Designing a minibinder against a bacterial nuclear transport factor 2 family protein

The target was a bacterial protein of the nuclear transport factor 2 family, or possibly one domain of it.

Target sequence: MKKFAMCATLLFLVTACGGDRISEVESVRREIQAALDRSTQATFNEDIEAYMAELPPDFTIKDESGEEITREKQKENILRDWSVILRTLHLVQTVDSVRINNGVAIVETSQRWEREMLRPDKSGTDIVLTTQRHRETWKQHNGKWYGYDIVELGGEIFINGQPYKP

Starting binder, 79 residues: DDDDDDDDDEELKEFLKEYLKFAGFSKGRFYIVVYFIIWYAKVNPGNKKVEKAAEKILSLSSKEAKEYAEELLEELEEE

The two are predicted to dock like this:
């Protein structure tokens, strides 16, 4: 008798609590995916102001030489990248997983990017398709999620349809 | 011809300098450098120095690759 009543109560409580926590994680996942989609669109359109709007106001990362990359330096770097990417043909970024701990989201993403690249000697262009995985650290600033750090996890590259394998 | 090594060294220096402009930044830039690496190998198949450096850079972590490229470039500029 007590076991059946307790089980029914437990199922109700678990369902309500489980639904709220799943919804919270899924809400964060959707918000981060939407931020990636906006950054994707900015990159596709080569819209530097839209790109910079997705960087946190306090954005600073260190490069491998230990120098800090500020928002201004990142803007310069992105424009330099876009100067050798003549156009984006296809770009998608997908949130694969989200783990949230102490207000920080650790996000794994997949990227597929097809672009027309200028050859270094300017003799012509190539179609470059890449796949890439990243681990990203996201934090909230004034109620909006921003990406702070990005770590490369691996990927593939195809040039004019031919795979490159190291 | 032994004088071809001077041209190979200049191509290697150019490759290393371009790599180092992009190394260690937001990992999206890495693929500009990877494309550049592959382009150099494809259009200059006789430059074993670029091929070796490219293969090494691709095999290392980003930090180790940067250190390797910096040391190699320093050696080349001292000659």
């Amino acid at each position: 008798m007590k076991k059946f009543a307790m089980c029914a109560t437990l199922l109700f409580l678990v369902t309500a609590c489980g639904g709220d926590r799943i919804s919270e994680v899924e809400s964060v996942r959707r918000e981060i995916q939407a931020a990636l989609d906006r950054s994707t669109q900015a990159t596709f359109n080569e819209d530097i102001e839209a790109y910079m709007a997705e960087l946190p106001p306090d954005f600073t990362i260190k490069d491998e030489s230990g120098e800090e990359i500020t928002r201004e330096k990142q803007k310069e770097n992105i424009l330099r990248d876009w100067s050798v990417i003549l156009r984006t043909l296809h770009l998608v970024q997908t949130v694969d997983s989200v783990r949230i701990n102490n207000g920080v989201a650790i996000v794994e993403t997949s990227q597929r990017w097809e672009r027309e690249m200028l050859r270094p000697d300017k003799s012509g262009t190539d179609i470059v398709l890449t796949t890439q995985r990243h681990r990203e650290t996201w934090k909230q600033h004034n109620g909006k999620w921003y990406g702070y750090d990005i770590v490369e996890l691996g990927g593939e590259i195809f040039i004019n349809g031919q795979p490159y394998k190291p | 011809d032994d004088d071809d090594d001077d041209d190979d060294d200049e191509e290697l220096k150019e490759f290393l300098k371009e790599y180092l402009k992009f190394a260690g930044f937001s990992k999206g830039r890495f693929y500009i450098v990877v494309y550049f690496i592959i382009w150099y190998a494809k259009v200059n198949p006789g430059n074993k120095k670029v091929e070796k450096a490219a293969e090494k850079i691709l095999s290392l972590s980003s930090k180790e690759a940067k250190e390797y490229a910096e040391e190699l470039l320093e050696e080349l500029e001292e000659e």

The site comprised a helix bearing Arg80 and Asp81, strands bearing Met117, Gln132 and Ile157, and loops around Glu64, Pro120 and Tyr164. The binder met it mainly with its second helix and the preceding loop. Each step mutated the best design so far, called the parent sequence. All structures and changes in binding described here were computed, not measured.

Step 1. With alanine in place of Phe25 and leucine in place of Ile38, the binder was predicted to bind about as well as before. Loop position 25 only grazed the target with either side chain. In the second helix, Leu38 kept the target's Ile159 and Tyr164 but lost Ile157. Neither mutation was retained.

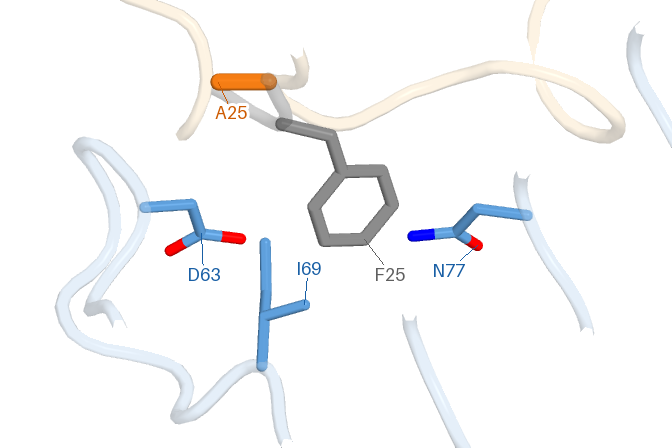
Alanine in place of Phe25 near the target's Asp63, Ile69 and Asn77, with the old side chain gray, the new one orange and target residues blue. Each close-up shows one of several predicted models, with close polar atoms joined by dashes; the text follows the consensus of the predictions, so the two can differ.

Step 2. Owing to histidine in place of Glu18, the modelled complex strengthened. The glutamate, in the first helix, had made no steady contact, whereas histidine lay against the target's Pro120. A flat ring is a good partner for proline, which may explain the gain. This variant became the parent sequence.

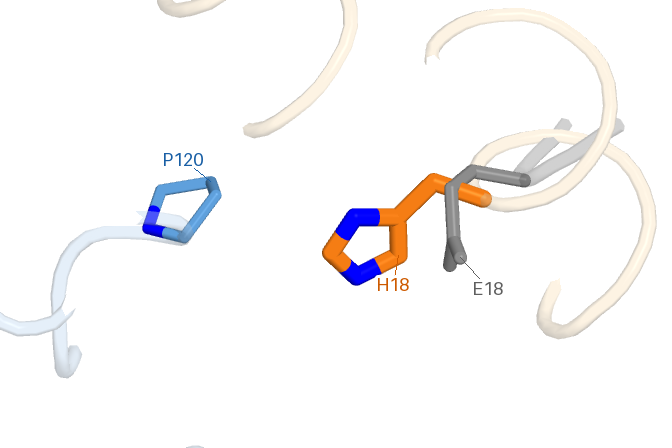
Histidine in place of Glu18, with the target's Pro120.

Step 3. When glutamate was put in place of Asp6, predicted affinity held. Neither acid made steady contact with the target from this early part of the first helix, and the mutation was set aside.

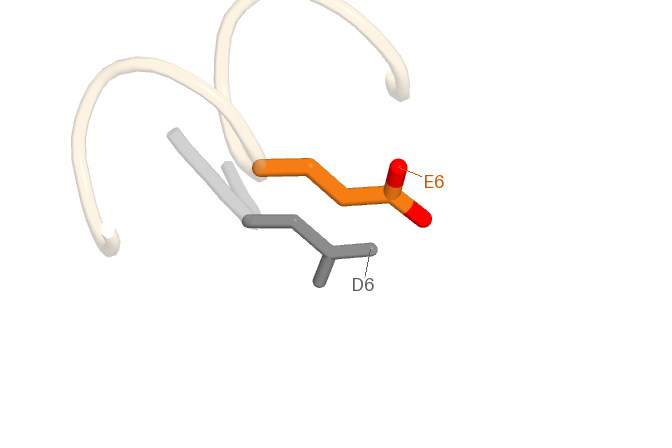
Glutamate in place of Asp6, with no target residue close enough to draw.

Step 4. Given leucine in place of Trp39, binding was expected to diminish. From the second helix, tryptophan had covered the target's Arg119, Pro120 and Asp121; leucine no longer reached Asp121. The broad indole probably suited this loop better, and Trp39 stayed.

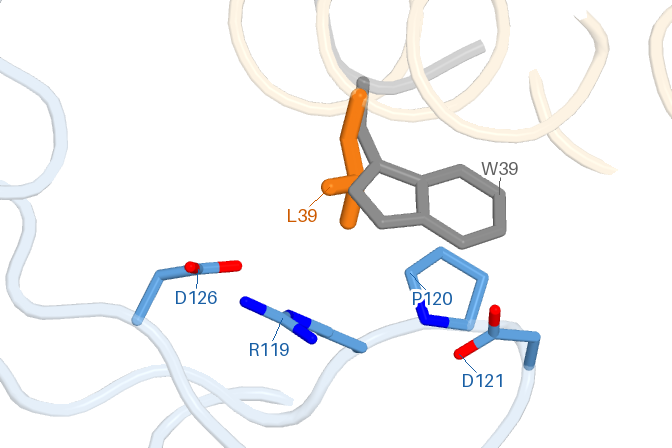
Leucine in place of Trp39, with the target's Arg119, Pro120, Asp121 and Asp126.

Step 5. The variant with methionine in place of Phe36 was predicted to bind worse than the parent sequence. The phenyl ring, also in the second helix, had rested against the target's Val84 and Pro120, while methionine made no steady contact. Hydrophobicity alone was apparently insufficient, and Phe36 was kept.

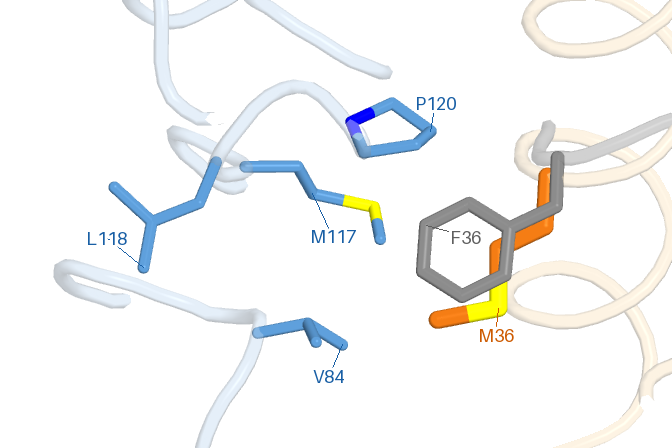
Methionine in place of Phe36, with the target's Val84, Met117, Leu118 and Pro120.

Step 6. Carrying asparagine in place of Tyr31, the modelled complex appeared about as stable as before. In this parent sequence the tyrosine, early in the second helix, touched only the target's Gln132. Asparagine met Arg115 and Thr130 instead, seemingly an even trade, and was not adopted.

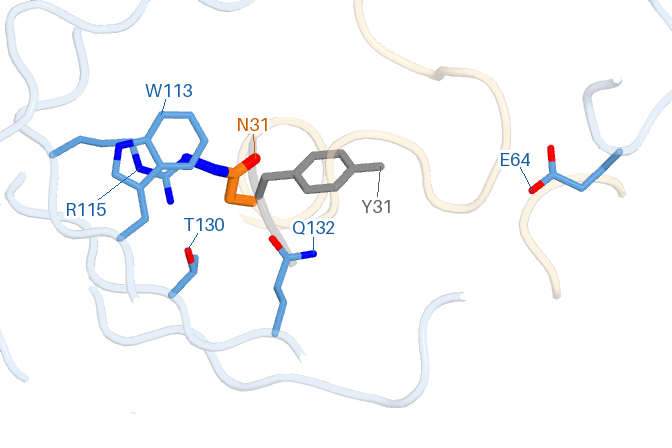
Asparagine in place of Tyr31, with target residues including Arg115, Thr130 and Gln132.

Step 7. With leucine in place of Phe30, predicted binding ended up much the same. This loop phenylalanine had only brushed the target's Gln132, so there was probably little to lose when leucine made no steady contact. The parent sequence stood.

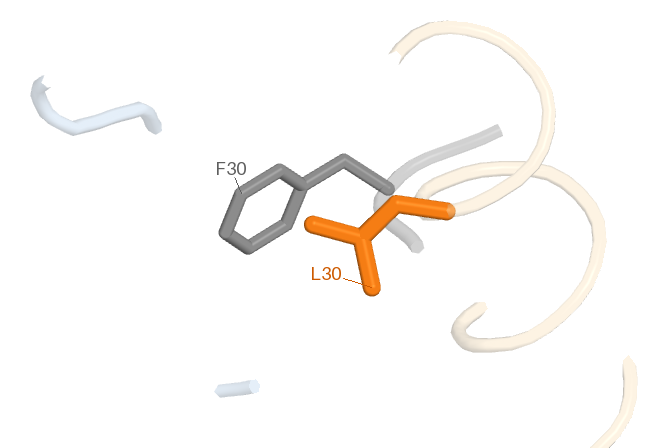
Leucine in place of Phe30, with the old binder laid onto the new pose and no target residue close enough to draw.

Step 8. After aspartate was put in place of Lys21, the computed complex held together about as before. Lysine, in the first helix, had lain against the target's Arg80 and hydrogen-bonded to it through the binder's backbone. Aspartate preserved that bond but formed no salt bridge, despite its complementary charge. It was not retained.

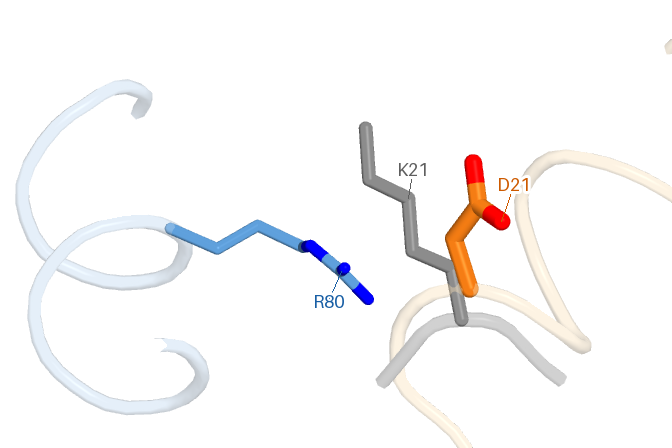
Aspartate in place of Lys21, with the target's Arg80.

Step 9. When arginine was put in place of Gly24 and proline in place of Phe25, predicted affinity rose greatly. Both old loop residues had merely skimmed the target. Arg24 now lay against the target's Asn77 and formed a salt bridge with Asp81, although it approached the like charge of Arg80. Pro25 met the target's Asp63 and Glu64, with a backbone-to-backbone hydrogen bond to the latter. The pose shifted, and the binder's Lys27 gained a salt bridge to the target's Asp149. Replacing glycine and introducing proline may have stiffened the loop in a useful shape, but neither mutation could be credited alone. Both were carried forward.

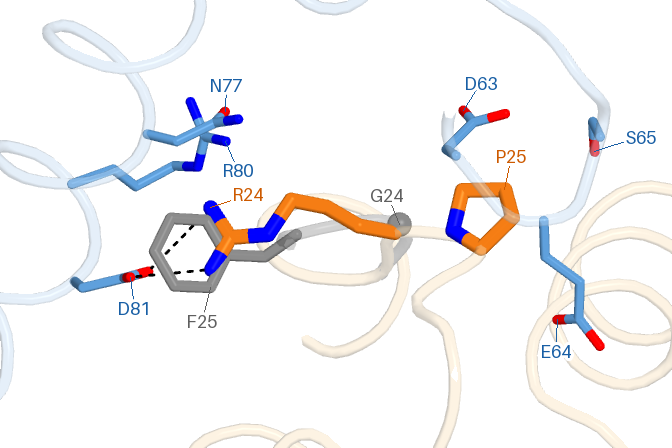
Arginine in place of Gly24 and proline in place of Phe25, with the old binder laid onto the new pose, near target residues including Asp63, Glu64, Asn77, Arg80 and Asp81.

Step 10. Given lysine in place of Phe36, the model expected greatly diminished binding. Lysine lost the target's Val84 and scarcely reached Pro120. Like methionine, it lacked the ring that seemed to fit this nonpolar patch, and its charge may have added a penalty. Phe36 remained.

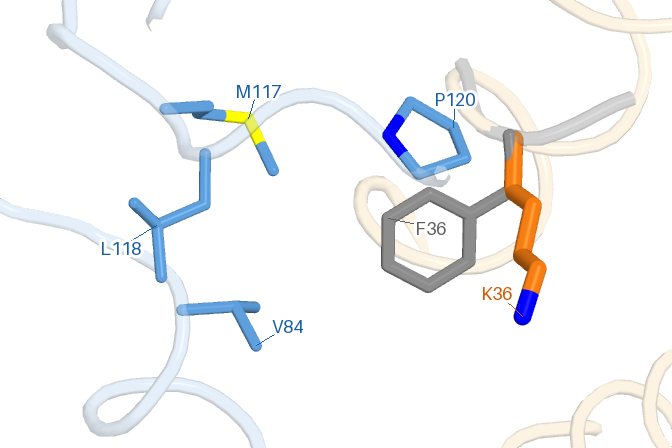
Lysine in place of Phe36, with the target's Val84, Met117, Leu118 and Pro120.

Step 11. The variant with threonine in place of Ile32 was judged about equivalent in predicted binding. This smaller, still branched side chain in the second helix kept the target's Met117 and gave up Asp81, a contact that apparently mattered little. The parent sequence was unchanged.

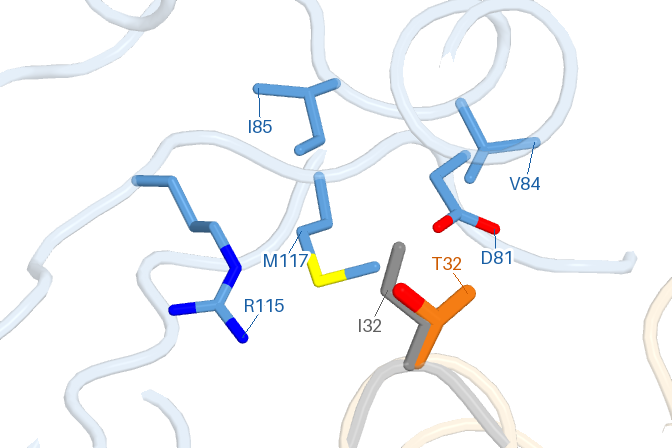
Threonine in place of Ile32, with target residues including Asp81 and Met117.

Step 12. Carrying tyrosine in place of Phe22, the modelled complex appeared more stable. Either ring, in the first helix, lay against the target's Arg80 and Val84, and the hydroxyl added no hydrogen bond to the target. Contacts were both gained and lost elsewhere, leaving the improvement without a clear explanation. Tyr22 joined the parent sequence.

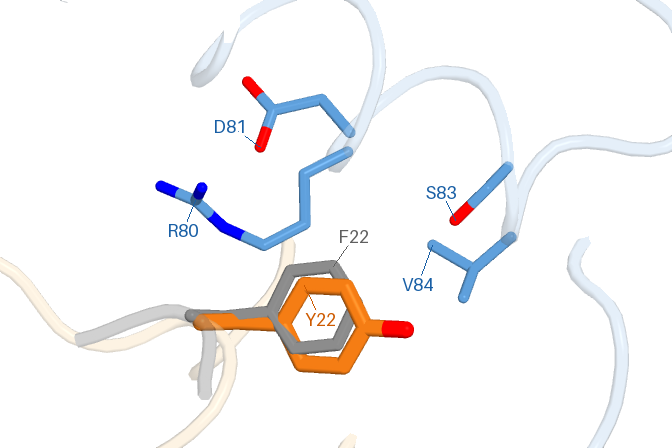
Tyrosine in place of Phe22, with the target's Arg80, Asp81, Ser83 and Val84.

Step 13. With phenylalanine in place of Tyr22 and serine in place of Tyr31, the binder was predicted to bind worse. Position 22 kept its partners. Tyr31, however, had by now settled against the target's Thr130, Gln132, Glu152, Gly155, Ile157 and Pro166, hydrogen-bonding to Glu152 and the backbone of Gly155. Serine made no steady contact. Either mutation could have contributed, and both were discarded.

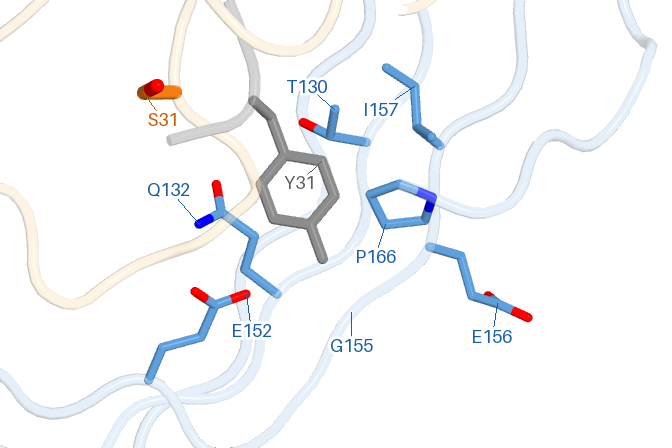
Serine in place of Tyr31, with target residues including Thr130, Gln132, Glu152, Gly155, Ile157 and Pro166.

Step 14. Owing to glutamate in place of Lys21, the modelled complex weakened. Glutamate touched the target's Arg80 but lost the backbone hydrogen bond to it. Aspartate had kept that bond without penalty in an earlier parent sequence, suggesting that the bond mattered more than the charge. Lys21 stayed.

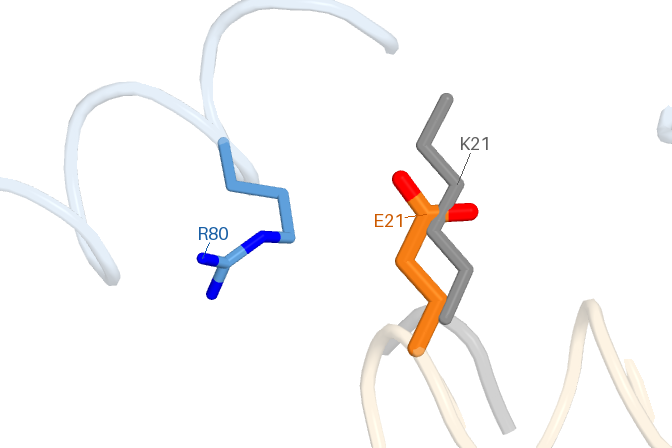
Glutamate in place of Lys21, with the target's Arg80.

Step 15. When arginine was put in place of Lys27 and phenylalanine in place of Ile38, predicted affinity fell sharply. From the loop, Lys27 had touched the target's Asp63 and Val151, formed a salt bridge with Asp149, and hydrogen-bonded to the backbones of Lys62 and Glu152. Arginine exchanged this network for contact and a salt bridge with Glu152 alone. Phe38 lost the target's Ile157, as leucine had without evident cost in step 1. That hinted at position 27, but neither mutation was isolated, and both were dropped.

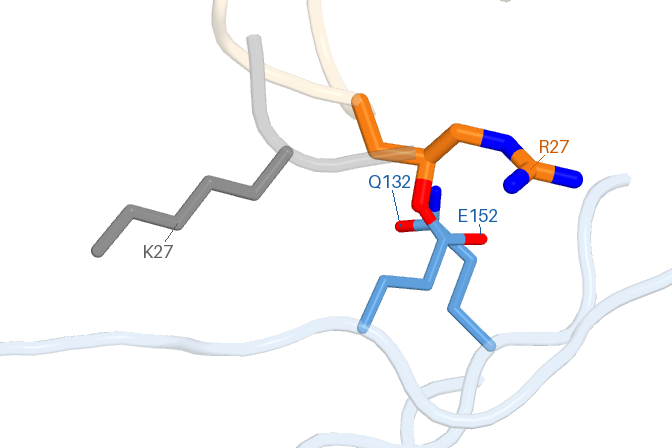
Arginine in place of Lys27, with the old binder laid onto the new pose, beside the target's Gln132 and Glu152.

Step 16. Given serine in place of Tyr31 alone, binding was expected to diminish. The tyrosine's contacts again vanished, and the binder's Lys27 lost its salt bridge to the target's Asp149. Asparagine had been tolerated in step 6, when the ring touched little, so the tyrosine's value probably depended on the pose, although the replacements also differed. Tyr31 was kept.

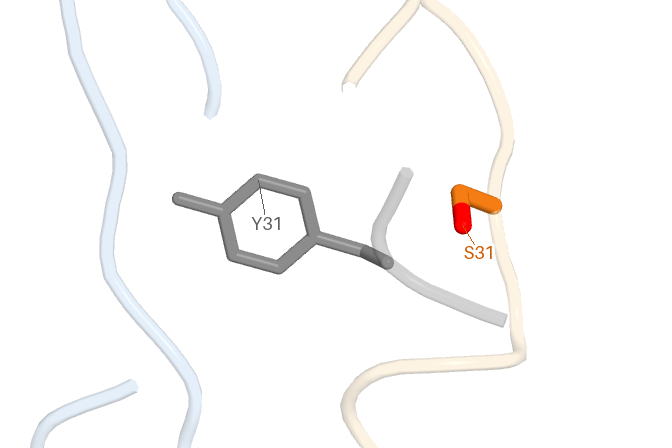
Serine in place of Tyr31, with the old binder laid onto the new pose and no target residue close enough to draw.

The best design came from step 12 and carried His18, Tyr22, Arg24 and Pro25. It was predicted to bind far better than the starting binder, with a confidently modelled interface.

Final sequence: DDDDDDDDDEELKEFLKHYLKYARPSKGRFYIVVYFIIWYAKVNPGNKKVEKAAEKILSLSSKEAKEYAEELLEELEEE

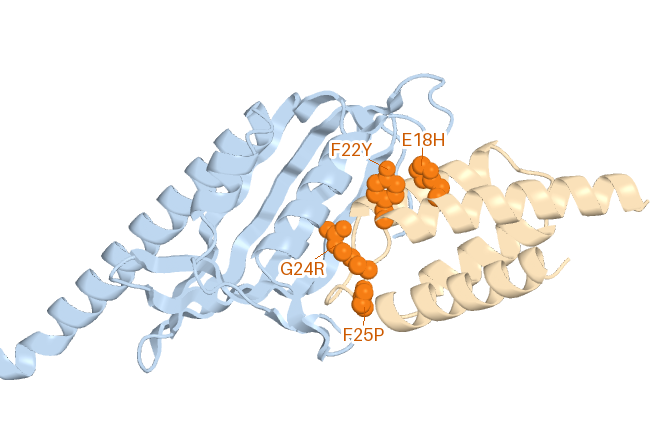
The whole final complex, with the target pale blue, the binder pale orange and side chains that differ from the start as orange spheres.

The predictions favored rings around the target's Val84 and Pro120: histidine at binder position 18, tyrosine at 22, phenylalanine at 36 and tryptophan at 39. In the final pose they also favored Tyr31, which supplied both a broad face and hydrogen bonds to the target's strands. The binder's Tyr35 and Ile38 extended this surface to the target's Ile159, though Tyr35 was never varied and Ile38 never alone. In the loop, the predictions favored Arg24 and Pro25 together, facing the target's Asp81 and Glu64, with Lys27 reaching its Asp149.

Binder positions 6, 30 and 32 tolerated the substitutions tried. The predictions argued against flexible or charged replacements for Phe36, leucine at 39, serine at 31, glutamate at 21, and arginine at 27 combined with phenylalanine at 38.